# A minibinder on the surface of a Caldithrix abyssi pyrophosphokinase

The binder covers a patch where a helix of the target runs beside a stretch of strand and loop. Aromatic and aliphatic side chains offer places to pack, while arginines on the helix and polar loop residues offer charges and hydrogen bonds. The target is 2-amino-4-hydroxy-6-hydroxymethyldihydropteridine pyrophosphokinase from Caldithrix abyssi, an enzyme of folate biosynthesis, and the binder is a three-helix protein of 63 residues.

Target sequence: MQYWIGLGSNLGDRLENLKLARQALNRFGTIQCSSPVYQTAAWGKKDQPPFLNAVVLLESGLNPFRLLRKLKQTEVRLGRTKSERWGPRKIDLDILEWEGTPVQTSILKIPHPLLKQRVFVLQPMAWIDQQFTFRSGEKIATLLQQLEGHDDCQLLIEKW

Starting binder sequence: MTMSPKDAFALVKYLEDNGMIDSDDLLSAIDKTLALGLKTDAEWYYRLGQFLIETAEEKARQQ

Folding the sequences together gives this model.
């Protein structure tokens, strides 16, 4: 099953955190593609350090609940704490989308509920697949043309 | 002894929407199901559903 995984970090060595998290994803499947790393303003608390964000296209035999648990274990191993709900995070791993049926539960929602509102997710996704089409039939390129905040999300490192 | 992903997700949504399980119950059932080492997703979802239904029934008895 193909999964779109969002990676974000705004604490410590942010690029190294992304690299370690991506390396951990190789244990859960085969990485088909990695986007560039983008730098964005932090959401939630305006006084937080900027995020580095990337998206990975992962082919995995894990179902969404199994993959979720693996991603959460990876976040813990790489330094996420319980007190960081709105604070700086060493690494944040999200399931953004998958090719299976939608998931709507208290612990997991796929597609991610804020997916269409976040340039820092959409821009890396579009880099991987400029023809990406949401379940609604809407094209990602069209949505990106309509969204504000493009100047807040800049390609920093193309190869990592 | 099998369940589709769609039926499993619908069962979870039903139990949560009706307050019969909470998020901690769901995480616990997922961890119990993972511990079984099952080979197929269809069997995995069926056992998850069994754990969730058992949890909901136990909570109803304790009300």

Every structure here is a computed model, and every binding outcome is a prediction drawn from those models.

In the starting complex, target Phe65 is surrounded by binder Phe9, Ile30, Trp44, Tyr45 and Leu48. The binder's first helix follows the target's strand and loop as far as Ser106, its second meets Arg66, Arg69 and Ile107, and its third lies against Asn63. Each variant is made from, and compared with, the best design so far, which I call the reference. All mutations are in the binder.

## 1. Glu16→Asn

Glu16→Asn makes the modelled interaction much weaker. In the reference, this first-helix glutamate lies against target Ser106 and hydrogen-bonds to both its backbone and its side chain. The variant has no reliable docked arrangement, so there are no new contacts to read. Asparagine is a carbon shorter and uncharged, and may lack the reach to serve the same partners.

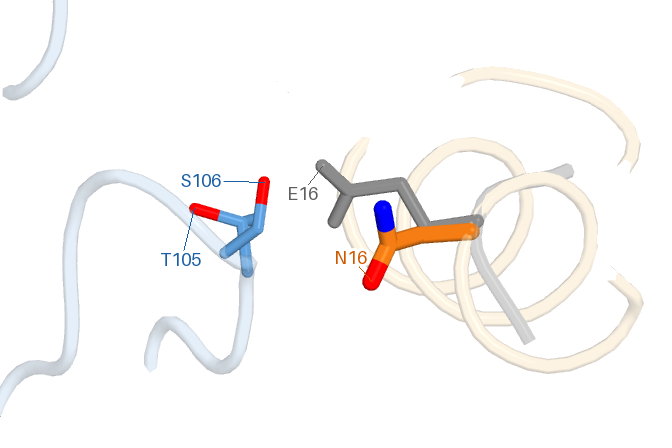
Glu16→Asn beside target Thr105 and Ser106, with the old side chain in gray, the new one in orange and target residues in blue. Only one of the repeated predictions is pictured each time, with dashes for its possible hydrogen bonds; a bond that most other predictions lack is treated as absent in the text.

## 2. Leu48→Met

With Leu48→Met, the modelled interaction is essentially unchanged. Both side chains pack from the third helix against target Phe65, although binder Trp44 loses its contact with target Asn63 in the variant. A flexible hydrophobic residue of similar size seems to do leucine's job without adding anything. Leu48 stays.

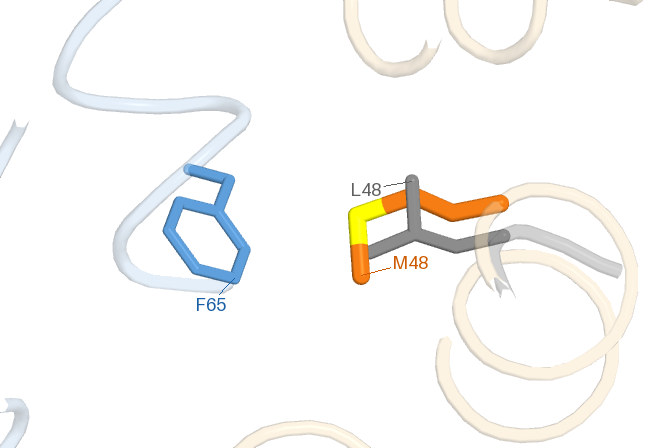
Leu48→Met next to target Phe65.

## 3. Leu26→Ile

Leu26→Ile plainly weakens the modelled interaction. This second-helix position touches target Ile107 before and after, so the contacts do not explain the loss. Isoleucine branches closer to the backbone, which could make it a less comfortable fit in the helix.

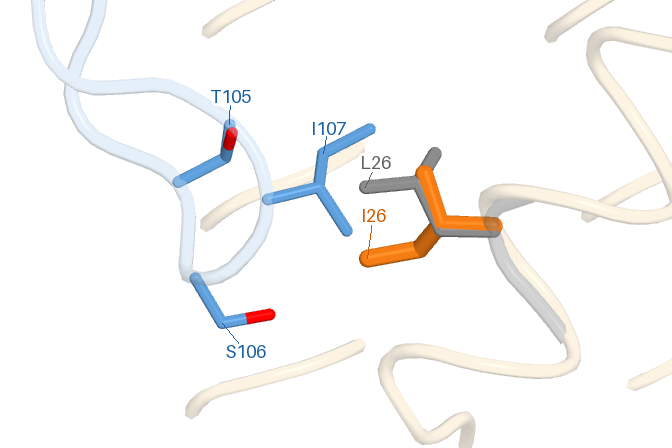
Leu26→Ile with target Thr105, Ser106 and Ile107.

## 4. Asp41→Ala and Leu48→Glu

Together, Asp41→Ala and Leu48→Glu give a far weaker modelled interaction, and the binder cannot be placed with confidence. In the reference, Asp41 on the third helix packs against target Asn63 and hydrogen-bonds to it, which an alanine side chain cannot do. Glutamate at 48 would bring a charge to where leucine covers target Phe65. Either change could be costly, and this variant does not separate them.

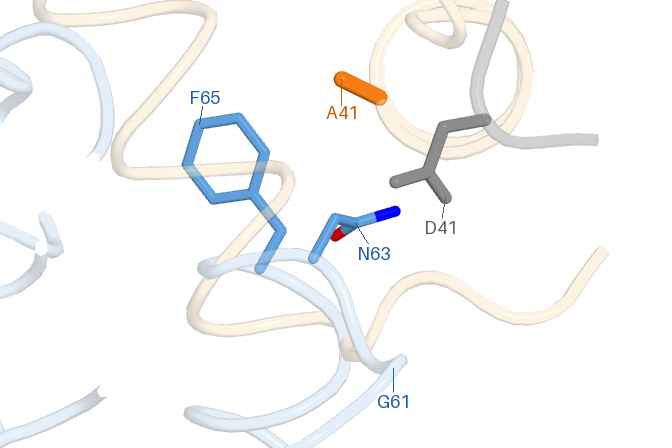
Asp41→Ala near target Gly61, Asn63 and Phe65, with the variant laid onto the reference pose.

## 5. Leu27→Phe and Asp41→Gly

The pair Leu27→Phe and Asp41→Gly also leaves the modelled interaction much weaker, with no dependable binding geometry. Leu27, on the second helix, normally rests on target Arg69 and Ile107. Glycine at 41 removes the side chain that bonds to target Asn63 and may loosen the third helix. Losing Asp41 is common to this variant and the previous one, which makes it a suspect, but each has another mutation that could be responsible.

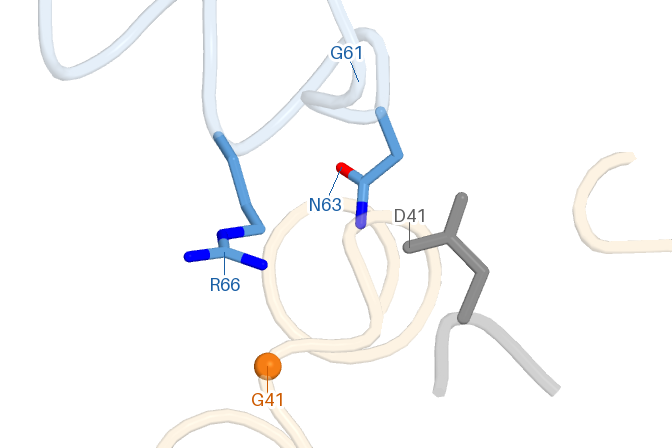
Asp41→Gly near target Gly61, Asn63 and Arg66, with the variant superposed on the reference pose.

## 6. Glu16→Phe

The modelled interaction weakens sharply with Glu16→Phe, and the binder's position becomes uncertain. A phenyl ring cannot replace the glutamate's hydrogen bonds to target Ser106. Taken with the asparagine result, this suggests that the site needs a polar group at the right distance, and that bulk is no substitute.

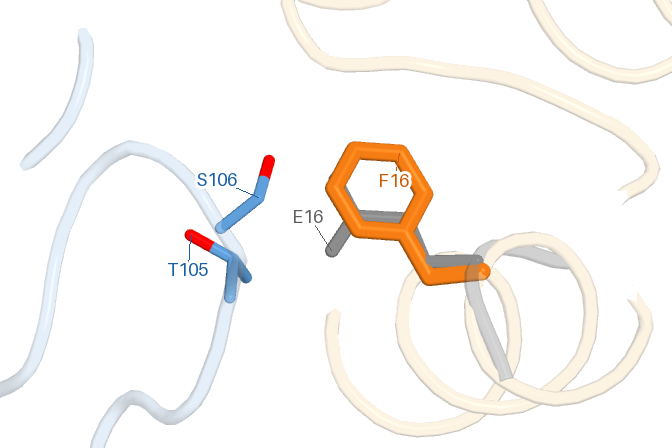
Glu16→Phe beside target Thr105 and Ser106, with the variant placed in the reference pose.

## 7. Trp44→Phe and Gln62→Arg

Combining Trp44→Phe with Gln62→Arg makes the modelled interaction stronger. Phe44 packs on the same target residues as the tryptophan did: Asn63, Phe65 and Arg66. In addition, the backbone of binder Leu38, in the loop before the third helix, gains a hydrogen bond to Arg66. Position 62, near the binder's C-terminus, has no consistent contact with the target as either residue.

The smaller ring may let the loop and the arginine settle together, but neither mutation is tested alone, so the gain belongs to the pair. Both are carried forward in the new reference.

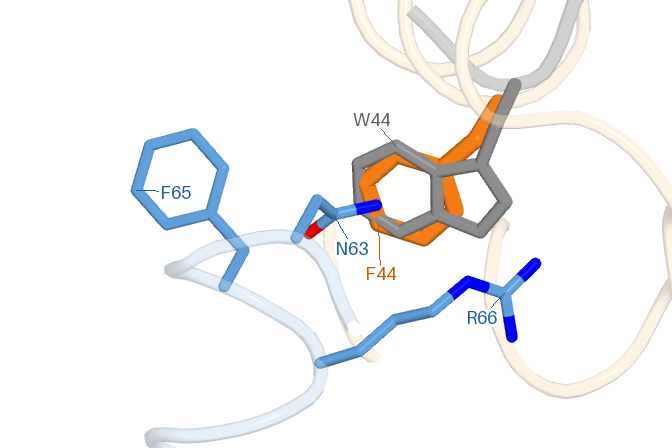
Trp44→Phe among target Asn63, Phe65 and Arg66.

## 8. Ile30→Tyr and Phe44→His

With Ile30→Tyr and Phe44→His, the modelled interaction becomes much weaker and no convincing complex emerges. Both original residues pack on target Phe65, with Ile30 also reaching Arg69 from the second helix. Tyrosine may crowd that space, while histidine offers a smaller, more polar ring at 44. Their separate effects are unknown.

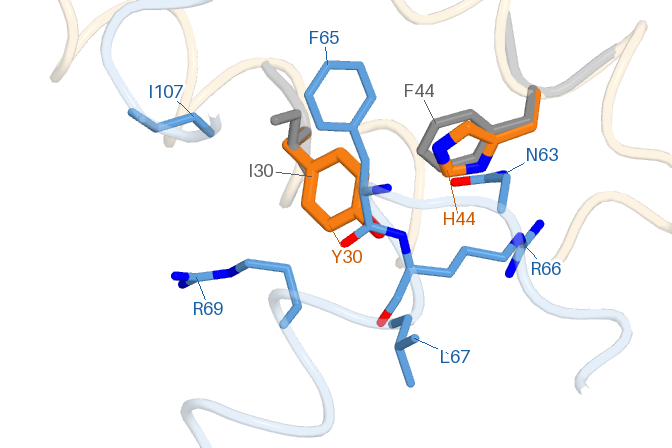
Ile30→Tyr and Phe44→His around target Asn63, Phe65, Arg66 and Arg69, with the variant overlaid on the reference pose.

## 9. Leu34→Glu and Phe44→Arg

Leu34→Glu with Phe44→Arg leaves the modelled interaction about where it was. On the second helix, Leu34 packs against target Arg66 and Arg69, whereas Glu34 makes a salt bridge to Arg66. Arg44 still packs on Arg66 but brings a like charge close to it, and gives up the contacts with target Asn63 and Phe65. The hydrogen bond from the binder's Leu38 backbone goes too. The salt bridge may be offsetting these losses, but there is no net gain, and neither mutation is kept.

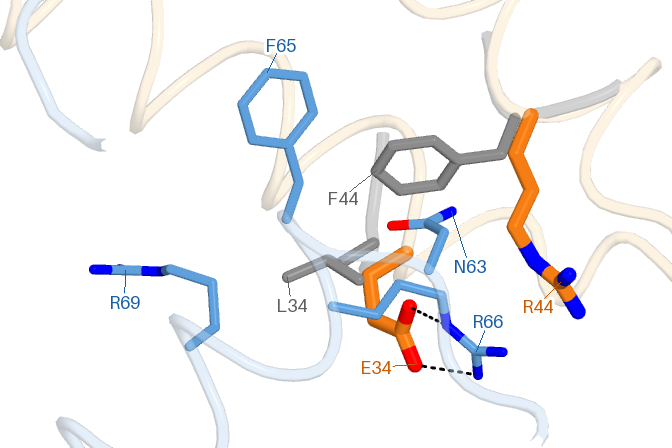
Leu34→Glu and Phe44→Arg with target Asn63, Phe65, Arg66 and Arg69.

## 10. Glu16→Tyr and Leu26→Ala

A much weaker modelled interaction follows from Glu16→Tyr and Leu26→Ala, and the docking is unreliable. In the reference these residues hold neighbouring target positions, Ser106 and Ile107. Tyrosine's hydroxyl sits at the end of a rigid ring and is unlikely to land where the carboxylate did, and alanine is probably too short to cover Ile107. Both positions have already proved sensitive individually, so both may contribute.

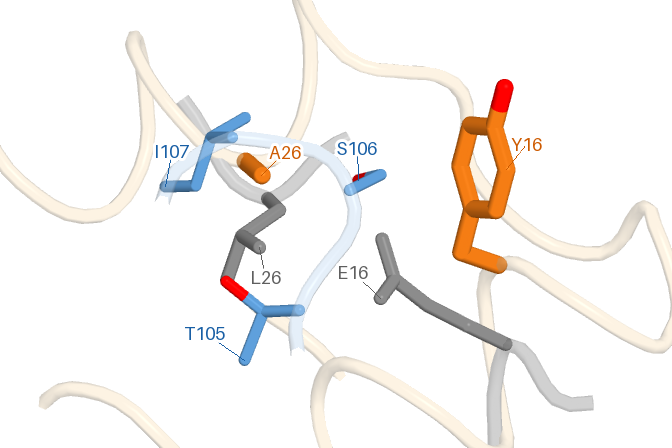
Glu16→Tyr and Leu26→Ala beside target Thr105, Ser106 and Ile107.

## 11. Phe9→His and Glu16→Gln

Phe9→His and Glu16→Gln together weaken the modelled interaction greatly. On the first helix, Phe9 fills a largely hydrophobic niche formed by target Pro64, Phe65, Trp98, Thr101 and Val103, of which His9 touches only Phe65. Gln16, which has glutamate's length, preserves the packing and hydrogen bonds at target Ser106. Binder Ser23 gains a hydrogen bond to Ser106 and binder Asp41 a salt bridge to target Arg66, but these do not make up the difference.

The lost packing points toward position 9, although removing the charge at 16 could also matter.

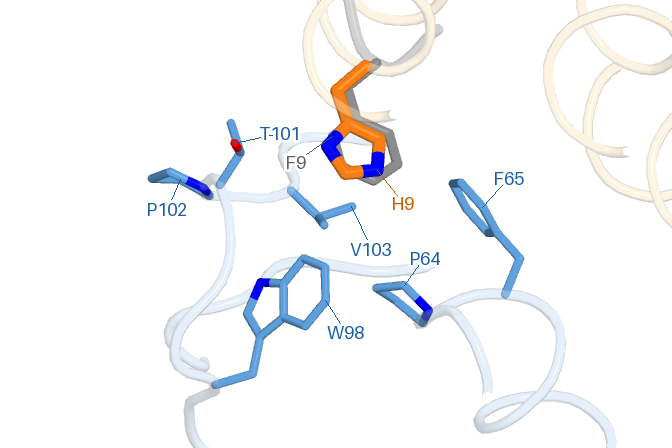
Phe9→His among target Pro64, Phe65, Trp98, Thr101 and Val103.

## 12. Phe44→Leu

On its own, Phe44→Leu makes the modelled interaction far weaker. Leucine only grazes target Asn63 and Arg66 and no longer meets Phe65. The binder's Leu38 backbone loses its bond to Arg66, and binder Phe9 loses contact with target Trp98. Hydrophobicity alone is evidently insufficient. Tryptophan, phenylalanine and, alongside Glu34, arginine all manage to pack on Arg66, so reach and a broad, flat group may be what counts.

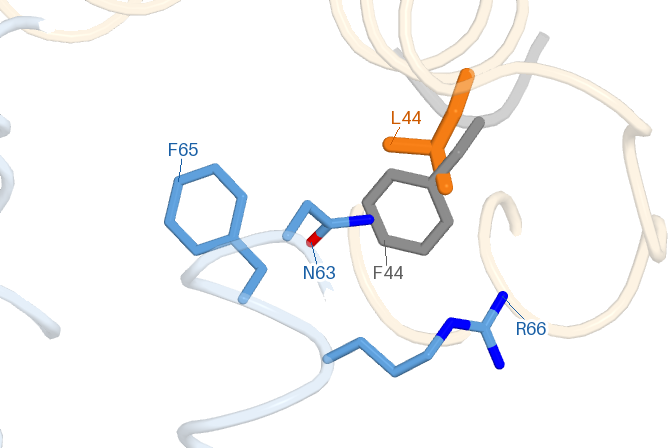
Phe44→Leu facing target Asn63, Phe65 and Arg66.

## 13. Leu27→Trp

Leu27→Trp strengthens the modelled interaction. In the current reference, Leu27 touches only target Ile107. Tryptophan keeps that contact and extends across Leu68, Arg69 and Lys72 on the target helix. Elsewhere, binder Lys13 comes to rest on target Gln104, and binder Ile30 loses touch with Arg69.

The broad indole probably helps by covering surface that leucine leaves open, including the aliphatic stems of the arginine and lysine. The result also shows that an aromatic ring can fit here, so the poor outcome of variant 5 need not have come from Phe27. Trp27 joins Phe44 and Arg62 in the reference.

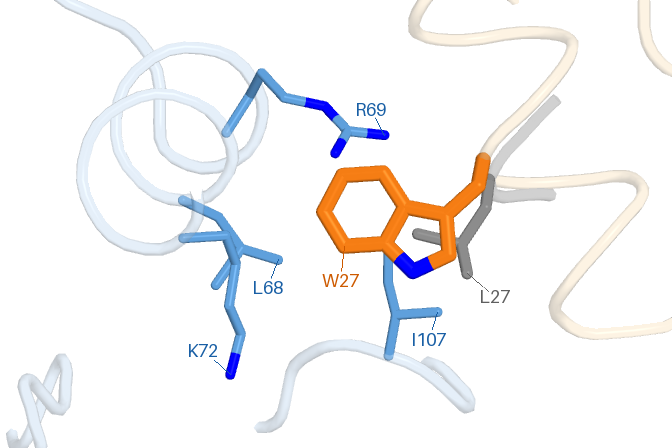
Leu27→Trp with target Leu68, Arg69, Lys72 and Ile107.

## 14. Lys6→Val

Lys6→Val makes no appreciable difference to the modelled interaction. Early in the first helix, lysine just brushes target Thr101, while valine packs against it. At the same time, binder Lys13 loses its contact with target Gln104. This looks like an exchange of minor contacts at the rim, and Lys6 is retained.

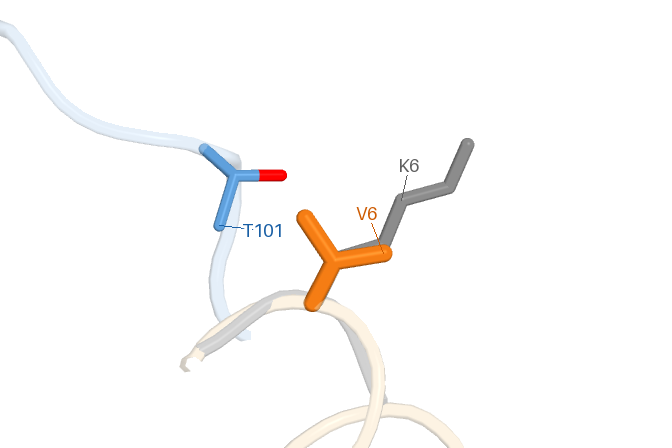
Lys6→Val next to target Thr101.

## 15. Tyr45→Val

After Tyr45→Val, the modelled interaction is much weaker. Tyrosine packs from the third helix on target Asn63 and Phe65, but valine scarcely reaches Asn63 and misses Phe65. Its neighbour, binder Phe44, also loses Phe65, and binder Lys13 loses target Gln104. New contacts from binder Lys6 to target Thr101 and from binder Val12 to Phe65 do not compensate. The tyrosine probably both covers Phe65 and supports the ring at 44.

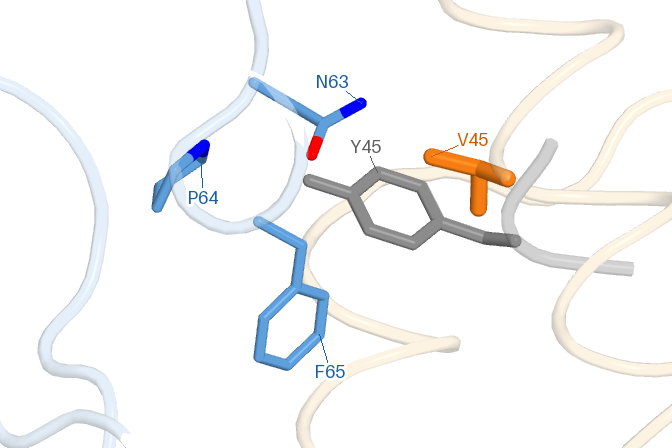
Tyr45→Val near target Asn63, Pro64 and Phe65.

## 16. Leu34→Arg

Leu34→Arg brings a large drop in the modelled interaction, leaving no trustworthy placement of the binder. Leucine lies against target Arg66 and Arg69, so an arginine here would add positive charge beside residues that already carry it. Repulsion is the likely cause, and it fits with glutamate being tolerated at this position in variant 9, albeit with a second mutation.

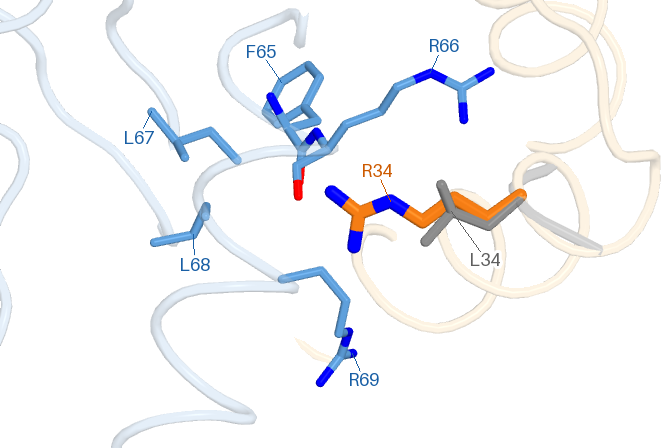
Leu34→Arg near target Phe65, Arg66 and Arg69, with the variant laid onto the reference pose.

## 17. Asp31→Leu

With Asp31→Leu, the modelled interaction is far weaker. The second-helix aspartate forms a salt bridge with target Arg69, whereas leucine can only pack against it. Binder Leu26 picks up target Thr105, and binder Lys13 loses target Gln104. Nonpolar contact apparently cannot replace the charge pairing at this position, so Asp31 stays.

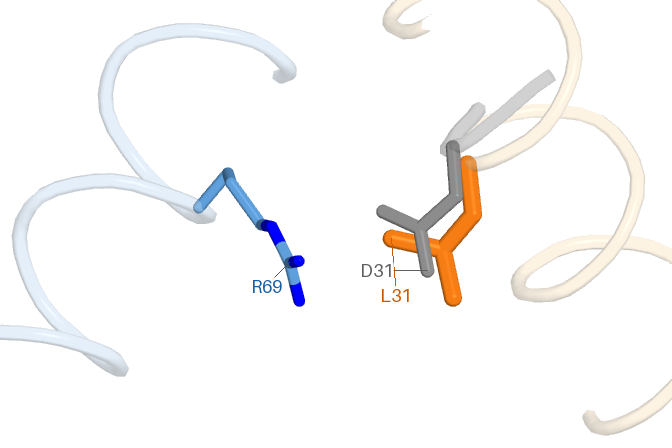
Asp31→Leu beside target Arg69.

## What this target wants from a binder

The best design overall is variant 13, which carries Leu27→Trp, Trp44→Phe and Gln62→Arg. Its modelled interaction is much stronger than that of the starting binder, and its interface is predicted with confidence.

Final binder sequence: MTMSPKDAFALVKYLEDNGMIDSDDLWSAIDKTLALGLKTDAEFYYRLGQFLIETAEEKARRQ

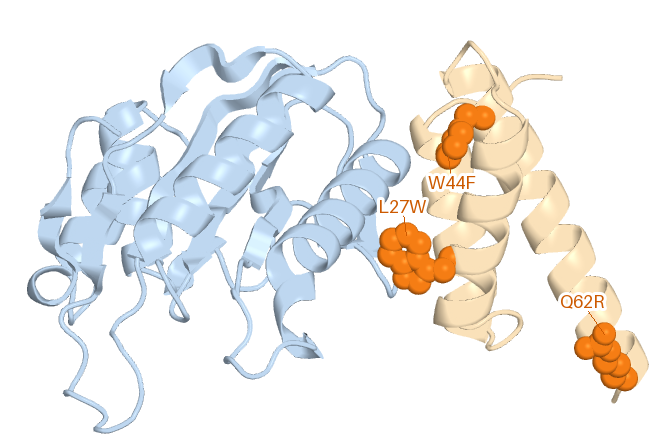
The whole final complex, with the target in pale blue, the binder in pale orange and the side chains that differ from the start as orange spheres.

The predictions favor a well-filled hydrophobic cluster around target Phe65, built from binder Phe9, Ile30, Phe44, Tyr45 and Leu48. Large rings suit 44 and 45, and methionine can stand in at 48. The case for Phe9 and Ile30 rests on their contacts and on paired mutations. Beside this cluster, the models favor tryptophan at binder position 27, spanning target Leu68, Arg69, Lys72 and Ile107, with leucine at 26 also covering Ile107.

Around that packing, the predictions favor well-placed acidic side chains on the binder: Glu16 for target Ser106, Asp31 for target Arg69 and, less certainly, Asp41 for target Asn63. Target Arg66 is met by binder Leu34, Phe44 and the backbone of Leu38.

They disfavor smaller aliphatic residues at binder positions 44 and 45, isoleucine at 26, a shorter or aromatic side chain at 16, a nonpolar replacement for Asp31, and positive charge at 34, where the binder faces the target's arginines.